Client: The target is a VOC domain-containing protein from Sphingomonadaceae.

Target sequence: MDGSAGAFGPLFQIGYVTRNIQFGLATLDGMGATRIDLLEDYRDTDGNPVMIRALSHLMLGDIEIELIEPRPDWPSVYLDALPDRSDQIALHHLGYRQPDVKAWEEVRERALASGLSIAMEGATPRARFAYLDTCDSVGHFTEIVFREESASV

Starting minibinder: MRYGDVEILSMRVSGETFTVTLQSKPGASISKILRALDVLLGVDNVEDYLLNINVDGSGRAVVDFRKEILN

This is the structural model for those sequences.
Amino acid sequence: MDGSAGAFGPLFQIGYVTRNIQFGLATLDGMGATRIDLLEDYRDTDGNPVMIRALSHLMLGDIEIELIEPRPDWPSVYLDALPDRSDQIALHHLGYRQPDVKAWEEVRERALASGLSIAMEGATPRARFAYLDTCDSVGHFTEIVFREESASV
Amino acid sequence: MRYGDVEILSMRVSGETFTVTLQSKPGASISKILRALDVLLGVDNVEDYLLNINVDGSGRAVVDFRKEILN
């Protein structure tokens, strides 16, 4: 039955953006989240800066939290959602997981056919993601994700 | 360089990475972009060298490959 998990599949992640990842980590710790990882001064394998300065994943119960501090001088989908002050975090996206690339592509194509646009998408060898621009309707992006079970995204 | 809806805007090597910046049409699938790069770069399957690809809402993409793609 193709409707068992809804149009986007199961919700698995809540994404936040912040100007100050250490404040965000302290806030989420106070809410009972357990940190999985933290990458600061995030760079590619050649040492070049990328659009995200710092990134952390945490678990809050069964939900994964993705906390992102974007680089302020680097245009990205994360900047428009940033809160005004550095002592805040703000909701950026809800993430929904697809079981394989085919399912992910089908959801992506249905979203486009329904009139949604993709603000950004990307891939690595083991993962695909897309931010569907649902900001005007629900106040945040809707992210669709395929991720191999051993892959980090 | 152009093939189909994909136009290469720049290419560079930095360290171990070969980076292509390109323009495609909004909503073009990543698989279709990579298949166009097979043709444009003369490589059997560029995806074998792929490190990451990011595409914005206008269809502008940045693609990082392992530099061995140039061998």

Consultant: All structures and binding outcomes here are computed predictions, with no laboratory measurement behind them.

Client: What does I53E, in the binder's fourth strand, do?

Consultant: It scores far below the starting design, our baseline. Ile53 pairs its backbone with the target's Ala123 and packs against it. With glutamate, the binder has no reliable placement, perhaps because a charge is costly in that nonpolar contact.

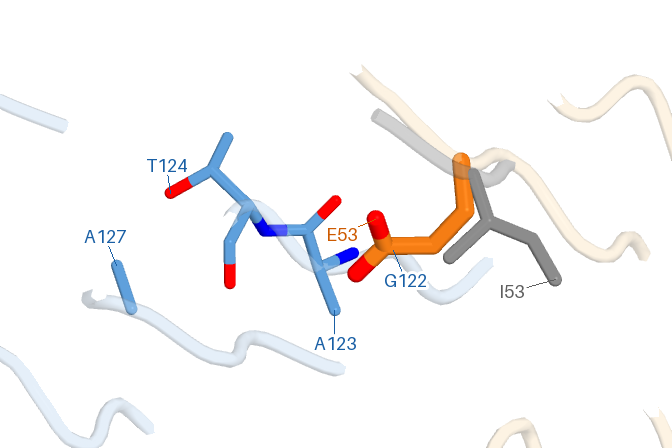
I53E on the earlier pose near target Gly122, Ala123 and Thr124, with the old side chain gray, the new orange and target residues blue. Each close-up shows one of several predicted models, with close polar atoms joined by dashes; the text counts only contacts that most of the models share.

Client: And E16F, in a loop?

Consultant: It scores about level, so the baseline stays. Glu16 only grazes the target's Asp46. Phe16 makes a backbone hydrogen bond to it, without evident benefit.

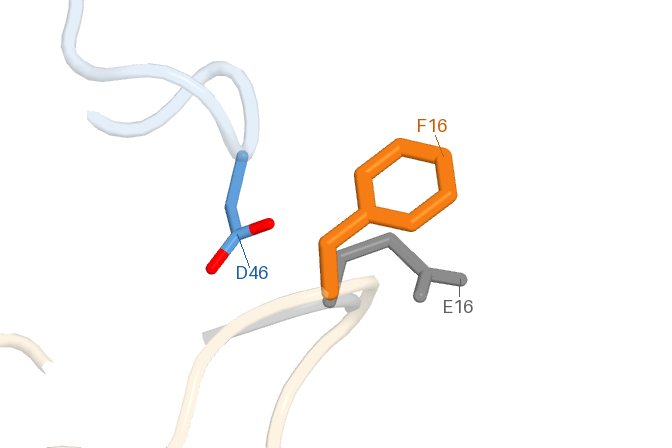
E16F beside target Asp46.

Client: What about a positive charge, I53R?

Consultant: The calculation strongly disfavors it. Again, isoleucine's grip on target Ala123 gives way to an uncertain pose. Since both charges fare badly, the site probably needs a nonpolar side chain.

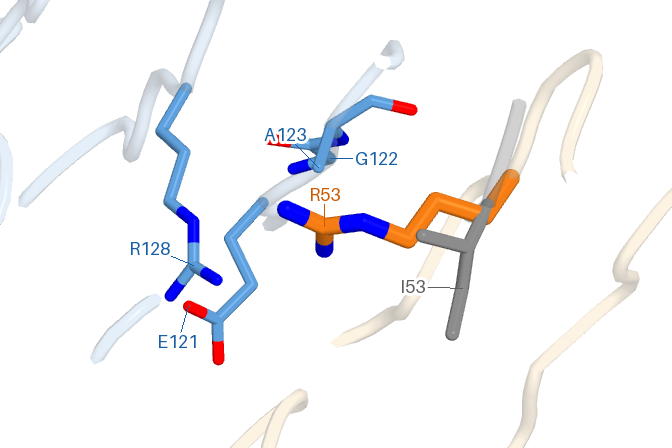
I53R on the earlier pose, near target Glu121, Ala123 and Arg128.

Client: How does I53T fare with V55I, along the same strand?

Consultant: Far below the baseline. Both positions keep their backbone bonds and packing, 53 with target Ala123 and 55 with target Glu121, so the contacts don't explain the drop. Threonine's polarity may matter, but this trial cannot separate the mutations.

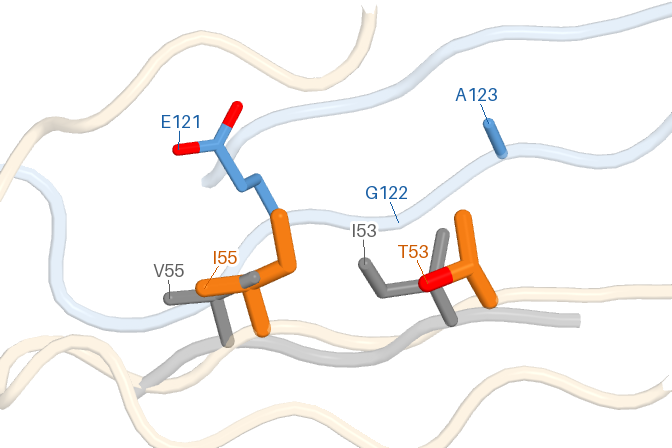
I53T and V55I with target Glu121, Gly122 and Ala123.

Client: Take I30N, in the first helix, with N52S in the fourth strand.

Consultant: That pair is heavily disfavored, and its placement is uncertain. Ile30 rests on the target's Glu121, Gly122 and Ala123, while Asn52 only brushes the target. Losing the greasy isoleucine is the likelier cause, though it isn't isolated.

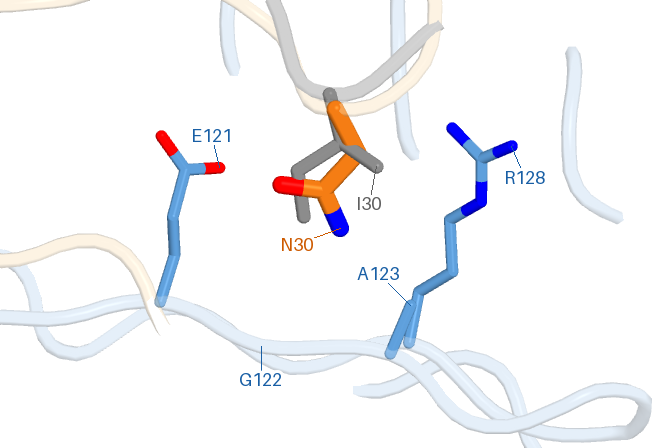
I30N on the earlier pose, near target Glu121 to Ala123 and Arg128.

Client: What about M11E and D64N, in the second and fifth strands?

Consultant: They score above the baseline, and both are carried forward. Neither position touches the target consistently, before or after, so the contacts leave this gain unexplained.

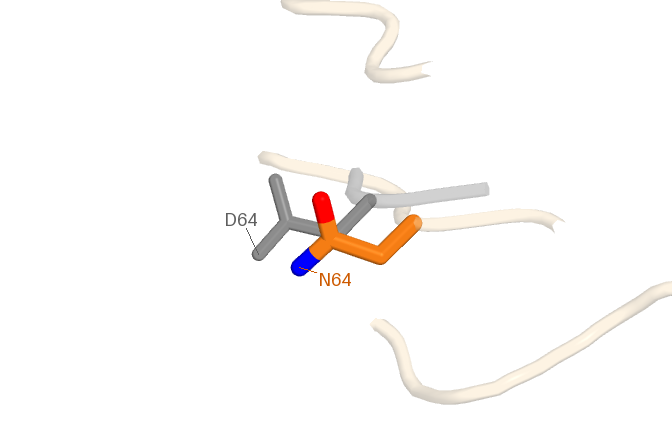
D64N, with no target residue close enough to draw.

Client: Suppose S14R, in the second strand, accompanies V55I.

Consultant: The calculation sees little difference, and the baseline stands. Ser14 hydrogen-bonds and packs with target Asp46, which arginine merely skims. Ile55 keeps valine's contacts. Elsewhere, binder Ile30 stops packing on target Ala123, and binder Glu47 loses its salt bridge to target Arg128, at no apparent net cost.

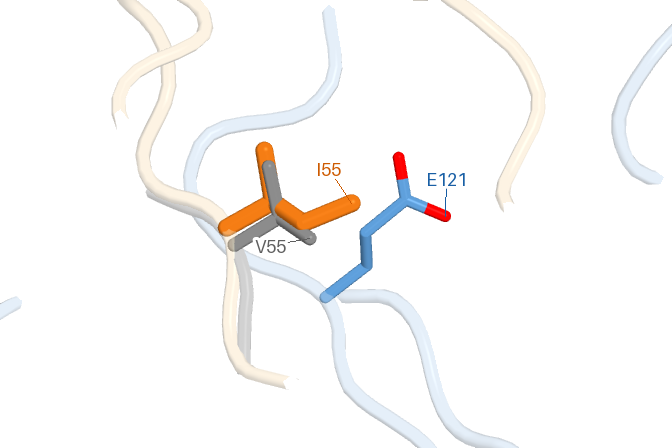
V55I beside target Glu121.

Client: And the loop mutations A28D and G57L?

Consultant: Together they score well below the baseline. Ala28's backbone hydrogen bond to target Arg108 disappears with aspartate, despite the complementary charge. Leu57 retains glycine's backbone pairing with target Ala119. The lost bond could be responsible, as could strain from replacing a flexible glycine.

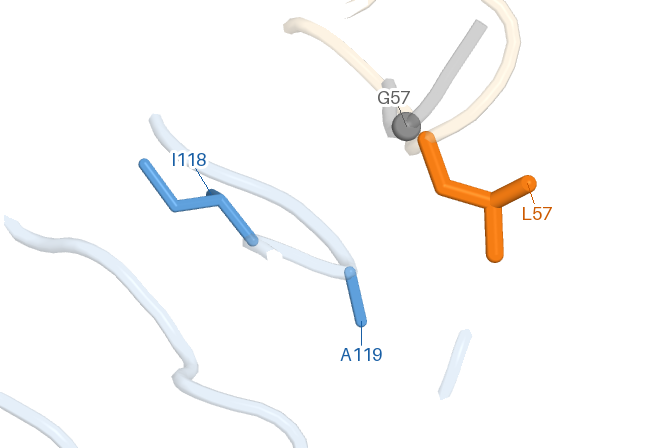
G57L near target Ile118 and Ala119.

Client: How about S29R in a loop, with D56K in the fourth strand?

Consultant: They are strongly disfavored. Ser29 has only a glancing contact with target Arg108, whereas Arg29 packs and forms a salt bridge with target Glu109. Position 56 stays marginal, near target Ala119. These contacts don't account for the decline, and a new salt bridge evidently guarantees nothing.

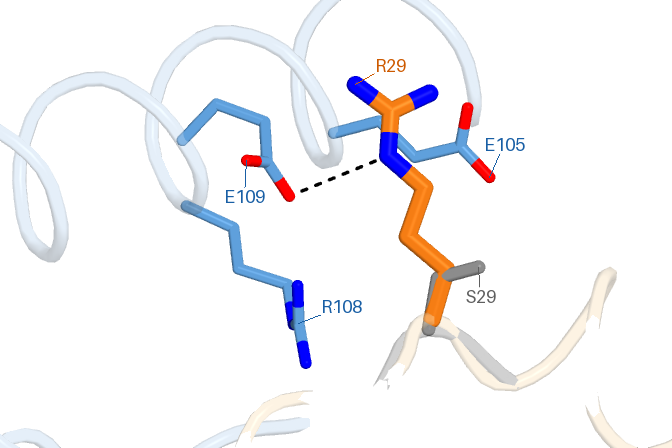
S29R with target Glu105, Arg108 and Glu109.

Client: What does L50Y, just before the fourth strand, bring?

Consultant: An essentially unchanged score, so it isn't kept. Leu50 hardly reaches target Pro125. Tyrosine packs along target Ala123 to Pro125 and hydrogen-bonds to the backbone there. But binder Ile30 loses target Gly122, and the Glu47 bridge to target Arg128 goes, possibly cancelling the benefit.

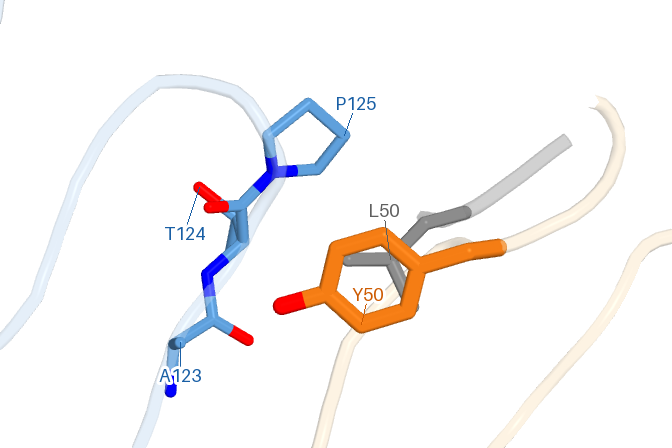
L50Y with target Ala123, Thr124 and Pro125.

Client: And Y3E with L51E, in the first and fourth strands?

Consultant: They tie, roughly, and the baseline remains. Position 3 has no lasting target contact, and either residue at 51 just brushes target Ala123 to Pro125, which may be why charge is tolerated. Binder Ser31 gains a hydrogen bond to target Arg128.

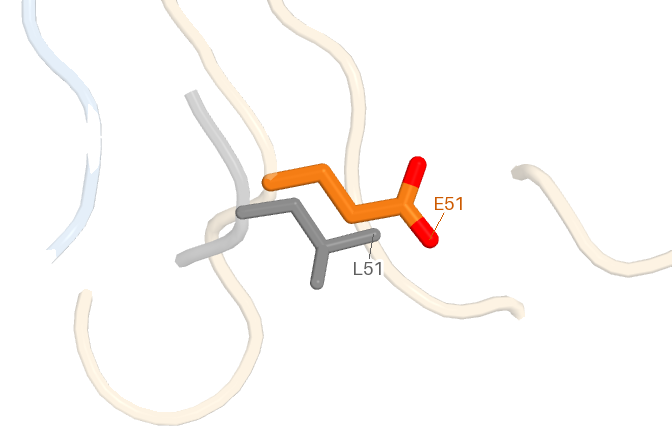
L51E, with no target residue near enough to show.

Client: What happens with N54W and V55H, neighbors in the fourth strand?

Consultant: The design scores far below the baseline. Asn54 makes only faint contacts, while tryptophan packs on target Met120 and Phe129. His55 keeps valine's contacts with target Glu121 and adds a hydrogen bond. More contact doesn't explain a drop, though two bulky rings might strain the strand.

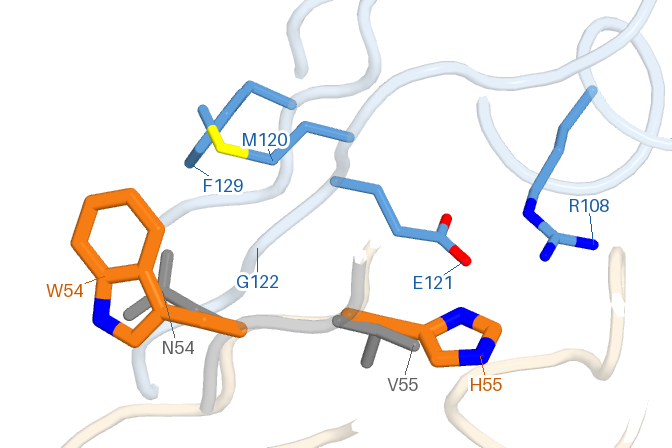
N54W and V55H with target Met120, Glu121 and Phe129.

Client: And L51F with V55G?

Consultant: The calculation disfavors them by a wide margin. The pose changes: Gly55 loses steady contact, and Phe51, at a formerly peripheral position, takes over the backbone pairing and packing with target Glu121. Glycine supports strands poorly, which may let the pairing slip.

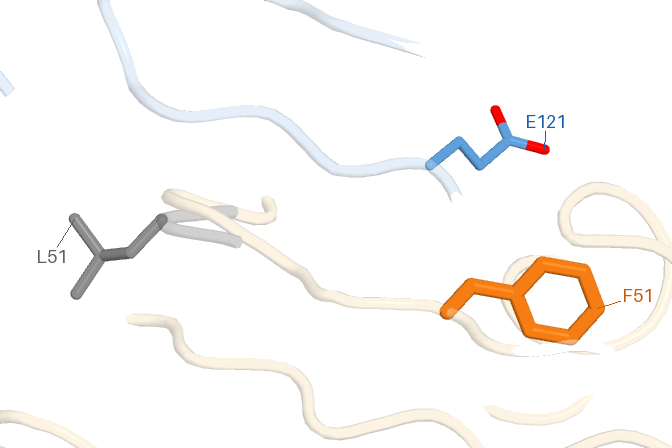
L51F near target Glu121, with the old binder laid onto the new pose.

Client: What about two tyrosines, I30Y and L51Y?

Consultant: They score much lower than the baseline, with no dependable pose. Leu51 is at the fringe, but Ile30 lies against target Glu121 to Ala123, where a ring may not fit. Either mutation could contribute.

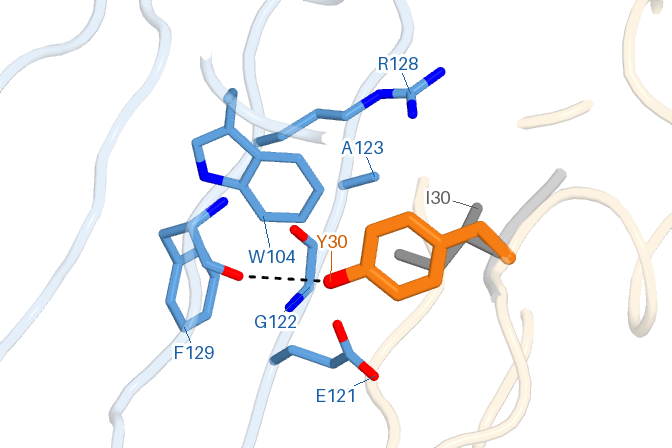
I30Y with target Trp104, Glu121 to Ala123 and Arg128.

Client: How does V55I do with T17V, in the third strand?

Consultant: About even, leaving the baseline in place. Valine lacks the hydroxyl of Thr17 and loses its hydrogen bond to target Thr45. Ile55 again preserves its contacts, while binder Ile30 loses target Glu121 and the Glu47 salt bridge lapses. With V55I tolerated twice, I53T looks responsible for the earlier drop.

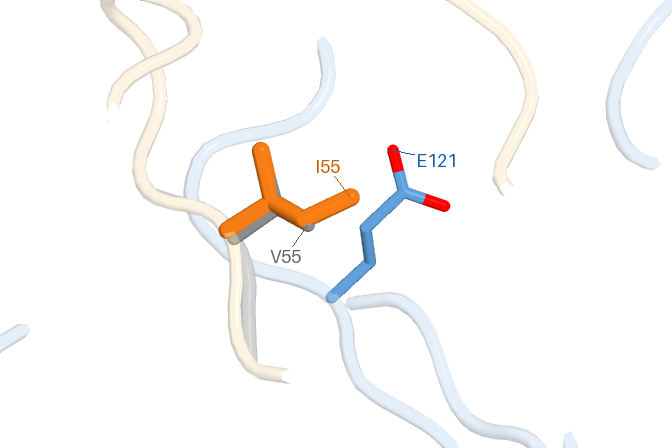
V55I next to target Glu121.

Client: And R12A, in the second strand?

Consultant: The calculation is largely indifferent, so it isn't adopted. Arg12's salt bridge to target Asp46 vanishes and alanine puts nothing in its place, suggesting the bridge contributes little.

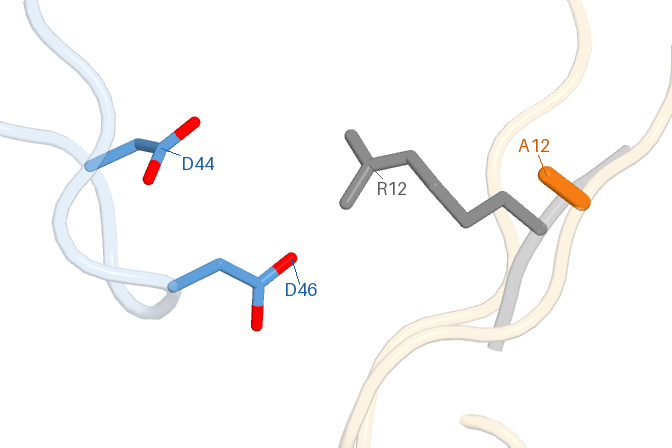
R12A near target Asp44 and Asp46.

Client: What about S31D, in the first helix, with N54L?

Consultant: This pair is favored, and becomes the baseline. Ser31 only skims target Glu105, whereas Asp31 forms a salt bridge with target Arg128, despite sitting near Glu105's like charge. Leucine turns Asn54's faint contacts into packing on target Tyr42, Trp74 and Phe129, aromatics that suit a nonpolar partner. Binder Thr19 and Asn52 also gain contacts. Either mutation, or both, may supply the gain.

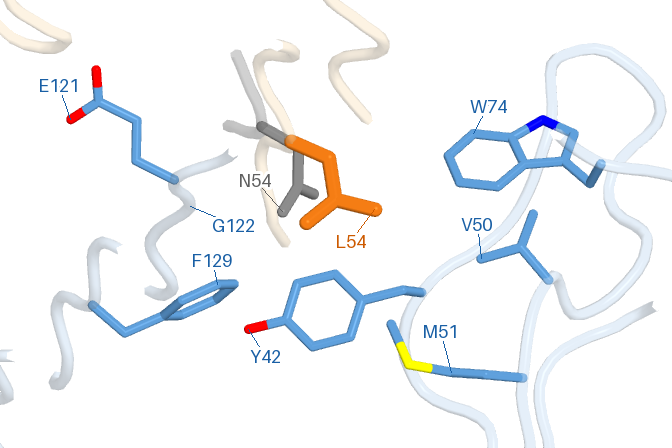
N54L with target Tyr42, Trp74 and Phe129.

Client: And the loop mutation A28V?

Consultant: It scores above the baseline and is kept. Valine retains alanine's backbone hydrogen bond to target Arg108, while those new binder Thr19 and Asn52 contacts fade. The contacts offer no explanation, though a branched side chain might steady the loop.

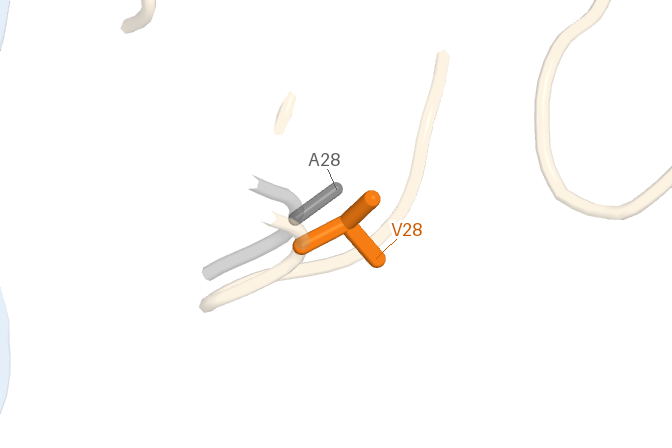
A28V, with no target residue close enough to draw.

Client: What of G27A, in that loop, with L54A?

Consultant: They fall far below the baseline. Binder positions 27 and 28 both lose their backbone bonds to target Arg108. Ala54 no longer packs on target Phe129 as leucine does, and binder Val55 stops packing on target Glu121. A distorted loop and lost nonpolar contact are both plausible causes.

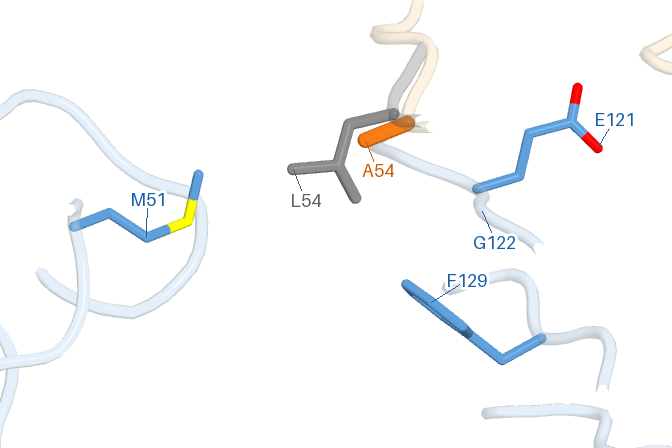
L54A with target Glu121, Gly122 and Phe129.

Client: Which design is best overall?

Consultant: The one carrying M11E, A28V, S31D, N54L and D64N. It scores far above the start, with a confidently predicted interface.

Final sequence: MRYGDVEILSERVSGETFTVTLQSKPGVSIDKILRALDVLLGVDNVEDYLLNILVDGSGRAVVNFRKEILN

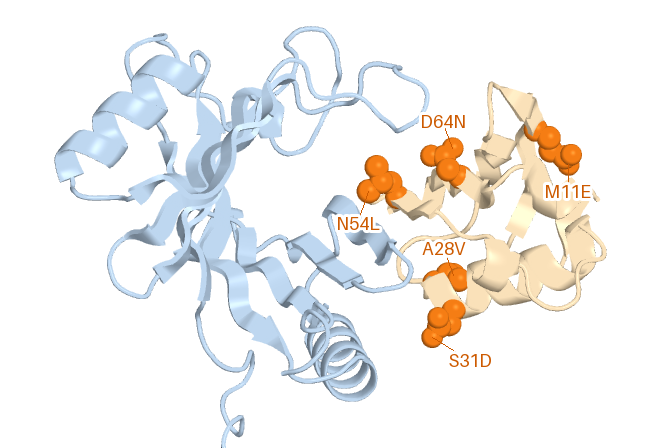
The final complex, target pale blue and binder pale orange, with side chains that differ from the start as orange spheres.

Client: So what does this target want from a binder?

Consultant: The predictions favor a strand laid alongside the target's own, with binder positions 53, 55 and 57 pairing with the backbones of target Ala123, Glu121 and Ala119. They favor branched, nonpolar side chains around it: isoleucine at 30 and 53, valine or isoleucine at 55, and leucine at 54 against target Phe129. The binder's loop does best with Gly27 and Val28 offering their backbones to target Arg108, and Asp31 complements target Arg128, although Asp31 and Leu54 are only favored as a pair.

Avoid charge at binder position 53, and probably threonine too. From paired mutations, be wary of asparagine or tyrosine at 30, glycine or histidine at 55, tryptophan or alanine at 54, and changes that break the loop's backbone bonds. Individual contacts with target Thr45 and Asp46 appear dispensable, and extra contacts alone don't ensure better predicted binding.